# A nanobody against a bacterial PhoU domain

The starting design was a 124-residue nanobody (VHH) modelled against a bacterial PhoU domain-containing protein. None of these binders was made or assayed, so all structures and binding effects are predictions.

Target sequence: MKPYIDLPMMADTVQLMLKESLDAFVKEDVAMARKVTKDDQKVDQLLDQIFRELLTYMMQDMRTISRATRVLFISKYLERMADHAVNIAELVIFLVEGKIIRHSKDPQE

Starting nanobody: QVQLQESGGGLVQAGGSLRLSCAASGRTDNIIFMGWFRQAPGKEREFVAAVTLALGSTYYADSVKGRFTISRDNAKNTVFLQMNSLKPEDTAVYYCAGLLKDRSGGSRVYEIYWGKGTQVTVSS

Computed backbone of the complex, before any changes:
């Protein structure tokens, strides 16, 4: 079952995103925060791929439903963790960019 | 484009309360954070409070935690800052800010929009 390859890759990506979002917050590093928001695309792609693979297995053999459902829940929890990392990264962008006077000039002028 | 309009500033005695409002108009669907910064004369602009418009999570600067409460309306177009137990040190121009998230060519693009500010003055 291919999800056993994709799920560990998803977990590694999410773990890196969490570490980088917290480091970006502490260091006020907007570039690192923006990287976290980009890496979320990989997590989204892996979740979609896992979901399609699990659906295929369950349609071919109903005996796989319990295991496939468990894998789906794990992948959903990983996606929620990635969402939290993105929220932290977006907060870093807001806090840091909000203090920079050059970026805060009225764009309507 | 997004426009932000603050209201509710004024003169108040120490220990008093004020409620600030910020209304967003224009392209508001993409706003993910709204919040407040303030700037006192001769000081750098500092963060005060923010709220996420999707989940309603709130964040506060340590100097205002427990005294200020940020909230939003159901339409997520207006945020409020309830300021209680005001101190002379809270005197500043308060600016509403919104963080917009957009997608351009598959990438996330972030931009901050600002209101013009509202004066809050706390007398001793």
């Amino acid at each position: 079952m291919k999800p056993y390859i994709d799920l560990p890759m998803m977990a590694d990506t999410v773990q890196l995103m969490l570490k980088e979002s917290l480091d970006a917050f502490v260091k006020e590093d907007v570039a690192m925060a923006r990287k976290v928001t980009k890496d979320d695309q990989k997590v989204d792609q892996l979740l979609d791929q896992i979901f399609r693979e699990l659906l295929t297995y369950m349609m071919q053999d109903m005996r796989t439903i319990s295991r496939a459902t468990r894998v789906l829940f794990i992948s959903k929890y990983l996606e929620r963790m990635a969402d939290h990392a993105v929220n932290i990264a977006e907060l870093v962008i807001f806090l840091v960019e909000g203090k920079i006077i050059r970026h805060s000039k009225d764009p309507q002028e | 484009q997004v426009q932000l309009q603050e209201s509710g500033g004024g003169l108040v005695q120490a220990g008093g309360s004020l409620r600030l409002s910020c209304a967003a108009s224009g392209r508001t669907d993409n706003i993910i954070f709204m919040g407040w910064f303030r700037q006192a004369p001769g000081k750098e602009r500092e963060f005060v409070a923010a709220v996420t418009l999707a989940l309603g999570s709130t964040y506060y600067a340590d100097s205002v935690k427990g005294r200020f409460t940020i909230s939003r309306d159901n339409a997520k177009n207006t945020v409020f800052l309830q300021m209680n137990s005001l101190k002379p040190e809270d005197t500043a121009v308060y600016y509403c800010a919104g963080l917009l998230k957009d997608r351009s060519g598959g990438s996330r693009v972030y931009e901050i929009y600002w209101g013009k500010g509202t004066q809050v003055t706390v007398s001793s």

Numbering is sequential along each chain and follows no antibody scheme.

The nanobody lay across a largely helical surface. Its F33, F37, A50, A97, L99 and I112 surrounded the target's F94, while its F47 and Y59 covered the target's L95 and L91, respectively. K101 and Y110 of CDR3 made polar contacts with the target's E90, and the same loop reached the target's T37, D40 and Q41. Each variant was built on, and compared with, the parent, meaning the best design up to that point.

## CDR3 and CDR1 along the target helices

The first mutation was R to P at position 108 in CDR3. The arginine had packed against the target's D40, formed a salt bridge with it and hydrogen-bonded to the backbone of T37. Tighter binding was computed for this variant, which became the parent. Proline gave up those polar bonds and rested on the target's T37 and K38, while the binder's W114 picked up the target's I101. A stiffer loop, fitting closely against the helix, may have been worth more than the salt bridge.

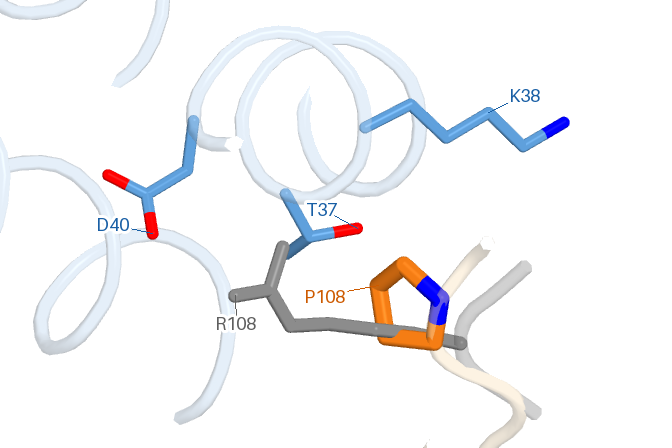
R to P at position 108 near target T37, K38 and D40, with the old side chain gray, the new one orange and target residues blue. Each close-up shows one of several predicted models, with close polar atoms joined by dashes; the text counts only contacts that most of the models share.

Next came F to W at position 33 in CDR1, where phenylalanine had packed against the target's E90, L91 and F94. With this mutation, the binder appeared in the model to hold the target more tightly, and it was carried forward. Tryptophan kept the same partners, probably covering them more fully with its larger ring. The binder's Y59 gained the target's F25 and L95, although W114 lost I101.

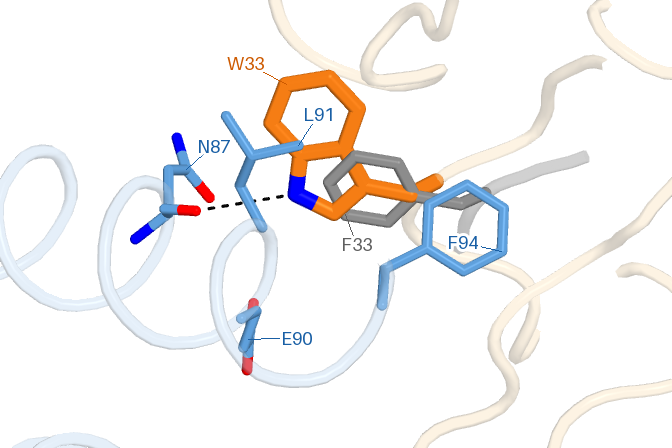
F to W at position 33, with target N87, E90, L91 and F94.

Y to P at position 110 replaced a CDR3 tyrosine that lay against the target's T37, E90 and I93 and hydrogen-bonded to E90. Were the binder to take it on, the predicted result would be a large loss of binding. No reliable pose emerged. Proline lacks both the aromatic ring and the hydroxyl, and may also have distorted the loop.

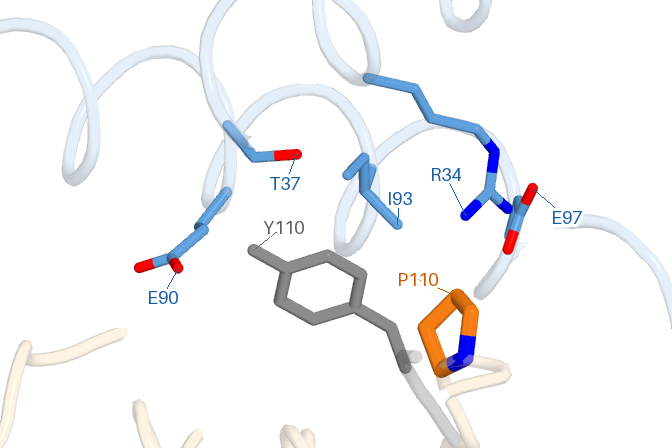
Y to P at position 110, laid onto the parent's pose near target T37, E90 and I93.

## Around the target's F94 and E90

One variant combined A to R at position 97 with L to I at position 99. Both original CDR3 residues touched the target's F94, and the leucine also touched E90. Recognition of the target was predicted to deteriorate sharply should both be made. The complex could not be modelled with confidence. A long, charged side chain beside F94 was a plausible cause, but the two mutations were not separated.

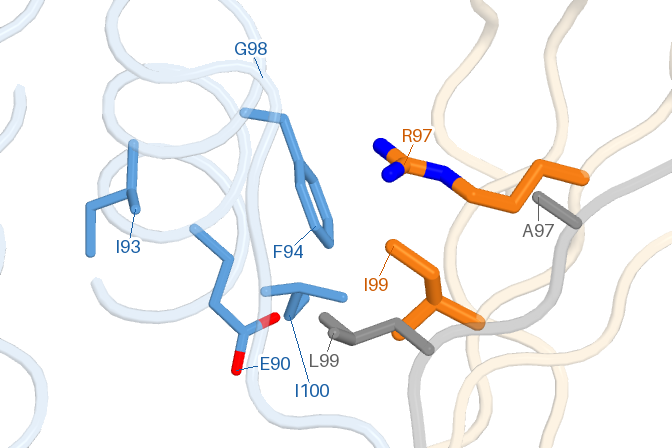
A to R at position 97 and L to I at position 99, with target E90, I93, F94 and G98.

G to R at position 35 was paired with Y to F at position 110. The CDR1 glycine had only grazed the target's F94, while the tyrosine contacted T37, E90 and I93. This variant was predicted to be a far weaker binder than the parent, and it had no dependable pose. Arginine may have crowded F94, and phenylalanine cannot hydrogen-bond to E90 through its side chain; either could have contributed.

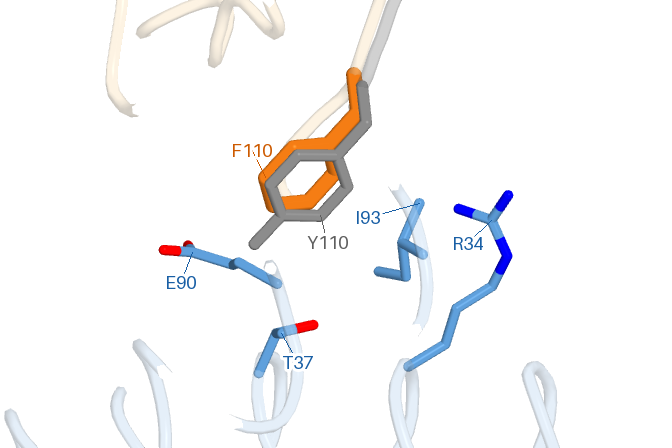
Y to F at position 110, laid onto the parent's pose near target T37, E90 and I93.

Y to F at position 59 removed the hydroxyl from a CDR2 ring that sat on the target's F25, L91 and L95. Under this variant, the modelled interaction was essentially unaffected, and the parent was retained. All three contacts survived, and the binder's S107 gained the target's K38. The ring, rather than its hydroxyl, seemed to matter on this hydrophobic patch.

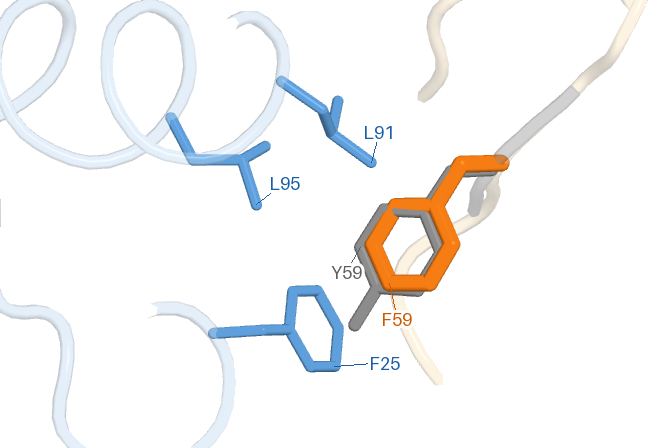
Y to F at position 59, with target F25, L91 and L95.

In CDR3, G to E at position 98 came with L to F at position 99. The glycine had scarcely reached the target's F94, whereas the leucine packed on both F94 and E90. Much weaker binding was computed for the pair, with no convincing placement on the target. Added bulk, or a new negative charge near E90, might have been responsible.

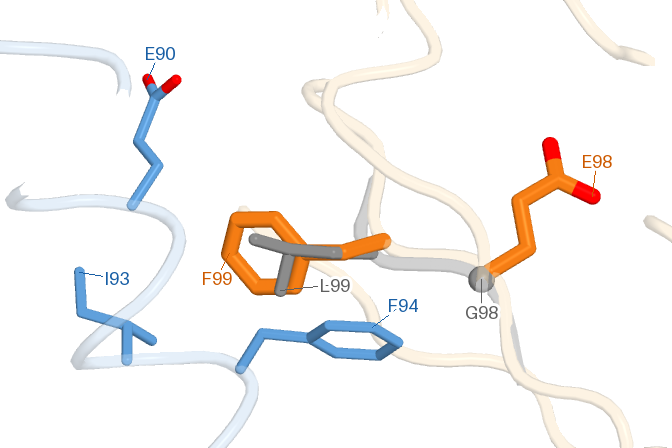
G to E at position 98 and L to F at position 99, laid onto the parent's pose near target E90, I93 and F94.

L to F at position 99 was then made alone, again replacing the leucine on the target's E90 and F94. With it, the modelled binder appeared to bind far less tightly. Phenylalanine kept both partners and added I93, and the binder's K101 packed on E90, but its P108 lost the target's T37. The ring may have pushed CDR3 out of its preferred fit. The glutamate at 98 was therefore not needed for a large predicted loss.

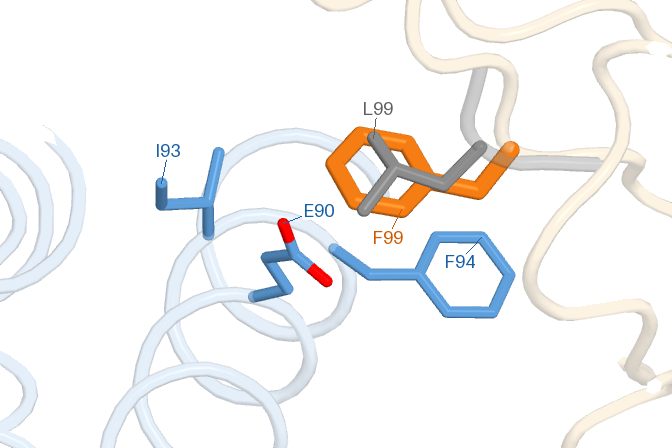
L to F at position 99, with target E90, I93 and F94.

I to Y at position 32 changed a CDR1 residue that leaned on the target's E90. The result expected from this mutation was a severe loss of binding. The model settled on no trustworthy pose, perhaps because tyrosine was too large for a spot where several binder residues already converged on E90.

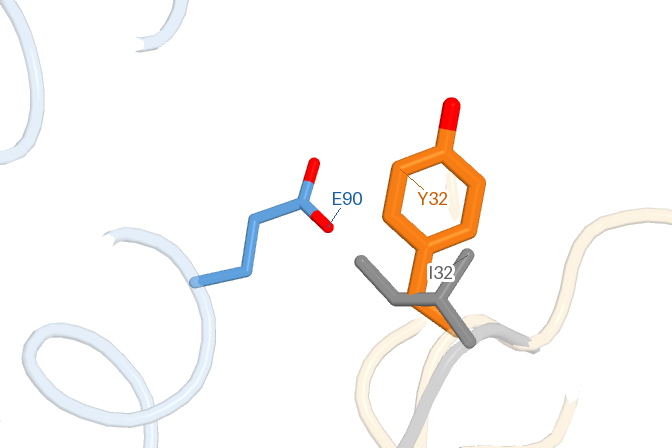
I to Y at position 32, laid onto the parent's pose beside target E90.

Y to R at position 110 put a positive charge in place of the tyrosine spanning the target's T37, E90 and I93. Should it be made, recognition was predicted to deteriorate. Arginine kept T37 and formed a salt bridge with E90, and the binder's E111 paired with the target's K105. However, the I93 contact disappeared, as did the binder's K101 bridge to E90, G106 hydrogen bond to Q41 and P108 packing on T37. Arginine seemed to displace an existing charge partner while giving up the ring's packing.

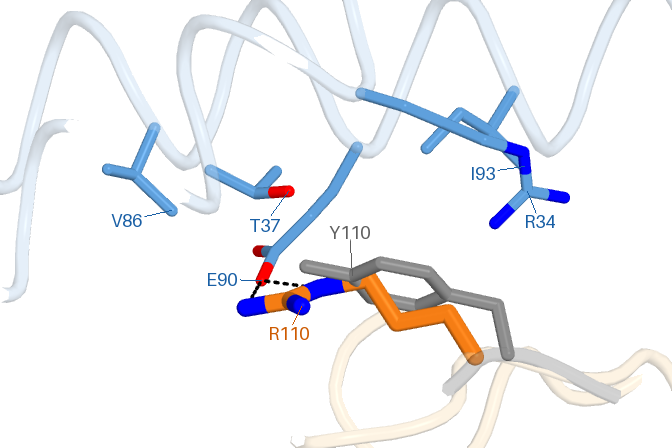
Y to R at position 110, with target R34, T37, V86, E90 and I93.

A to F at position 50 enlarged a CDR2 residue lying against the target's F94. This variant was computed to be a much weaker binder than the parent. No credible complex was obtained, which suggested that the small alanine left room that F94 needed.

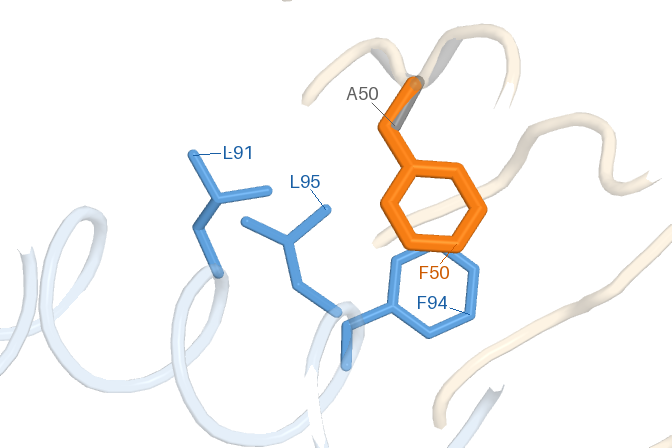
A to F at position 50, laid onto the parent's pose near target L91, F94 and L95.

## The CDR3 rim and the hydrophobic face

R to Y at position 103 altered a CDR3 residue that only brushed the target's D40 and D44. Under this variant, the predicted interaction stayed about the same, and the mutation was not kept. Tyrosine made only glancing contact with Q41, so the position probably contributed little with either side chain.

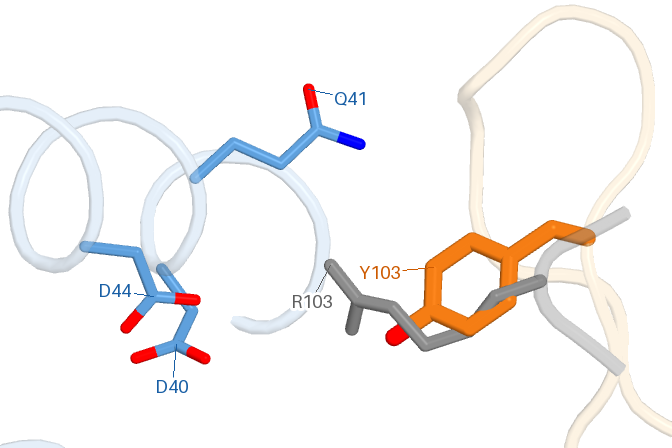
R to Y at position 103, with target D40, Q41 and D44.

W to L at position 33 and Y to N at position 110 together removed two aromatic rings, one on the target's E90, L91 and F94 and the other on T37, E90 and I93. The computation gave far weaker binding. Leucine kept its three partners, but asparagine merely skimmed R34, I93 and E97, and the nanobody shifted. New contacts formed with the target's D83, N87 and F94, while the binder's Y59 lost F25 and L95 and its K101 lost the bridge to E90. The rings may have helped fix the orientation, though their separate shares were unknown.

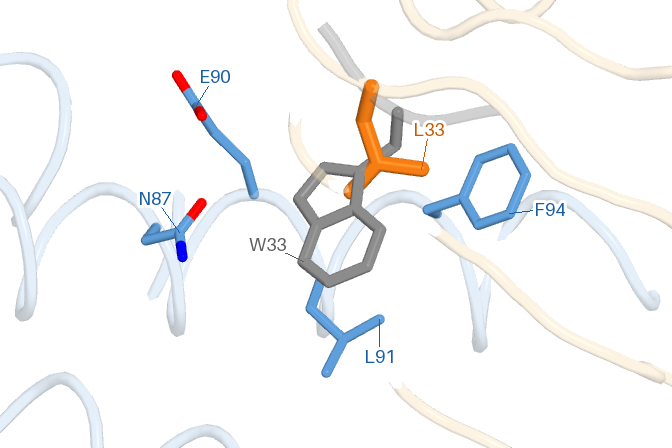
W to L at position 33, with target N87, E90, L91 and F94.

A to L at position 97 lengthened another small side chain touching the target's F94. With this change, the binder appeared less tightly bound in the prediction. Leucine reached the target's G98 as well as F94, the binder's F37 added L95 and K99, and its W114 added R102. These extra contacts did not explain the loss; crowding beside F94 was one possibility.

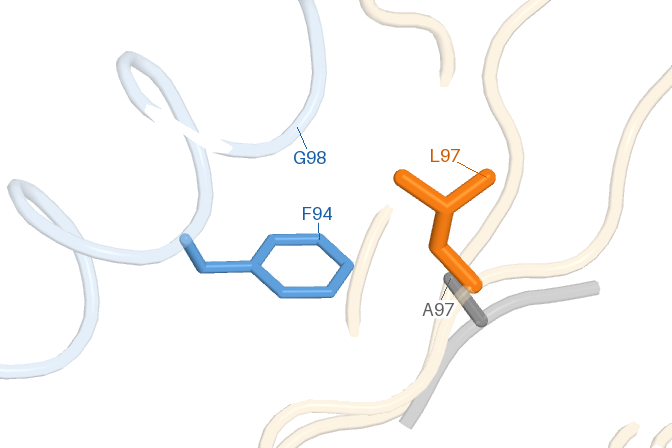
A to L at position 97, with target F94 and G98.

Y to I at position 59 exchanged the ring on the target's F25, L91 and L95 for a branched aliphatic side chain. Were the binder to adopt it, a loss of binding would be expected. Isoleucine reached only L91. Since phenylalanine had kept all three contacts, an aromatic ring's reach seemed necessary to span the patch.

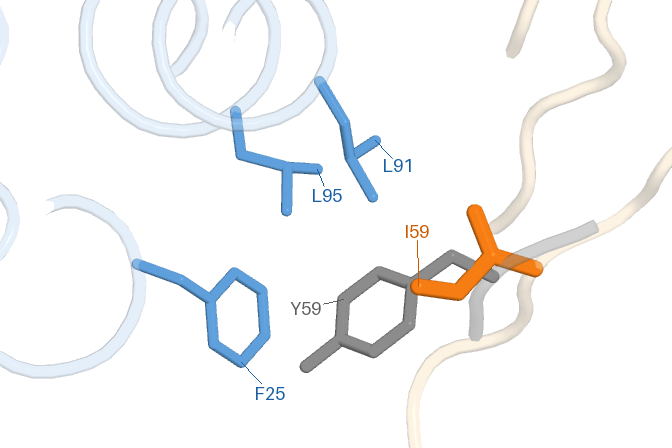
Y to I at position 59, with target F25, L91 and L95.

## Polar edges of the interface

S to A at position 107 affected a CDR3 serine in marginal contact with the target's K38 and Q41. Recognition was predicted to continue much as before, and the parent stood. Alanine just grazed Q41, suggesting that the serine hydroxyl had done little.

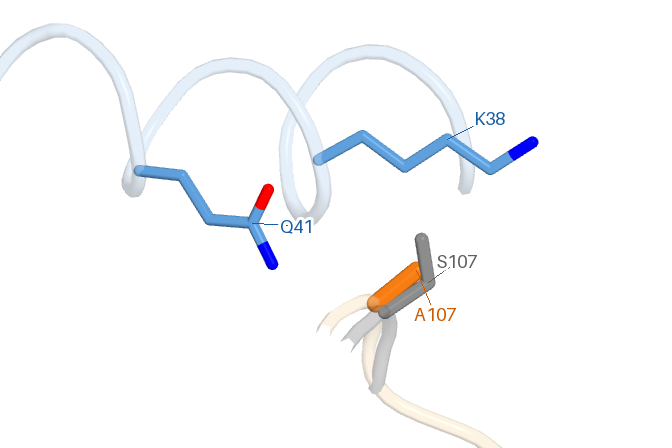
S to A at position 107, with target K38 and Q41.

In CDR2, T to S at position 52 was combined with A to R at position 54. Neither original residue had a consistent target contact. This variant was predicted to be a stronger binder than the parent and replaced it. The binder's S52 and S57 both hydrogen-bonded to the target's N87, and its L55 packed on H84 and N87, while R54 still had no stable partner. The loop apparently settled closer to the helix, but neither mutation was tried alone, so the gain belonged to the pair.

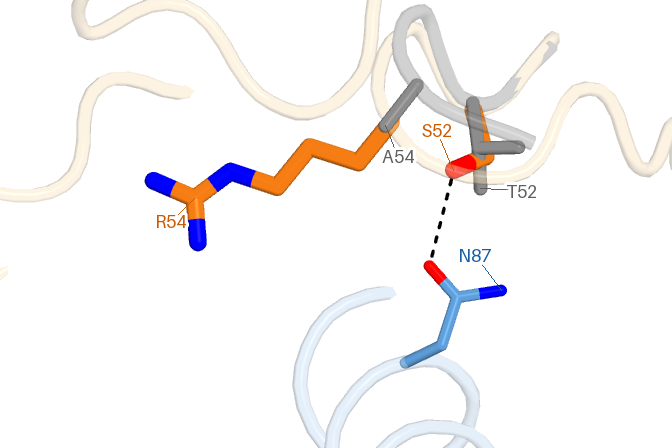
T to S at position 52 and A to R at position 54, with target N87.

S to E at position 107 introduced a negative charge where serine had lightly touched the target's K38. Under this variant, the computed interaction was about unchanged, so it was not carried forward. Glutamate packed against K38 and formed a salt bridge with it. At this edge, the cost of shedding water may have offset the attraction.

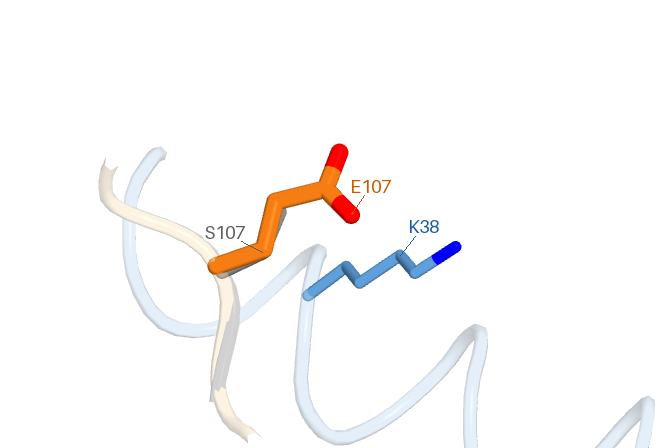
S to E at position 107, with target K38.

## What the target's surface favored

The best design carried four mutations: F to W at position 33, T to S at position 52, A to R at position 54 and R to P at position 108. Its predicted binding was far better than that of the starting design, and its interface was modelled with confidence. In this complex, the binder's W33 also hydrogen-bonded to the side chain and backbone of the target's N87.

Final nanobody: QVQLQESGGGLVQAGGSLRLSCAASGRTDNIIWMGWFRQAPGKEREFVAAVSLRLGSTYYADSVKGRFTISRDNAKNTVFLQMNSLKPEDTAVYYCAGLLKDRSGGSPVYEIYWGKGTQVTVSS

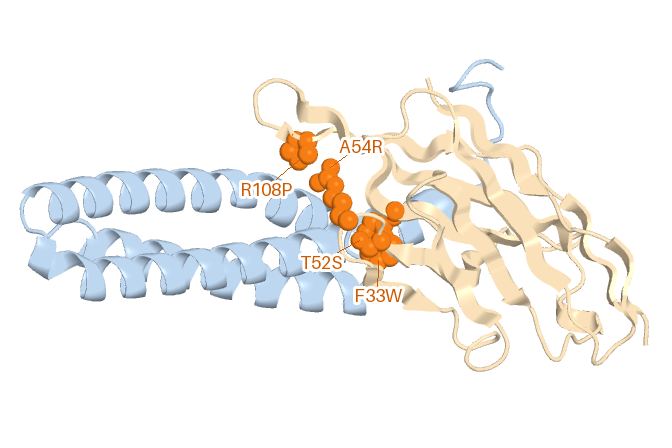
The whole final complex, with the target pale blue, the binder pale orange and side chains that differ from the start as orange spheres.

The predictions favored a close hydrophobic fit around the target's F94, with tryptophan at binder position 33, leucine at 99 and small alanines at 50 and 97. The target's F25, L91 and L95 were best served by an aromatic ring at 59, either tyrosine or phenylalanine. Around the target's E90, the favored arrangement kept the binder's I32, the K101 salt bridge and Y110, which supplied both a hydrogen bond and packing on T37 and I93. At the edges, the models preferred proline at 108 against the target's T37 and K38, and a CDR2 loop presenting S52 and S57 to N87.

The changes to avoid, on these predictions, were added bulk at binder positions 32, 50, 97 and 99, and loss of the ring at 59 or 110. The substitutions tried at 103 and 107 made little difference, and neither extra contacts nor a new salt bridge reliably improved predicted binding.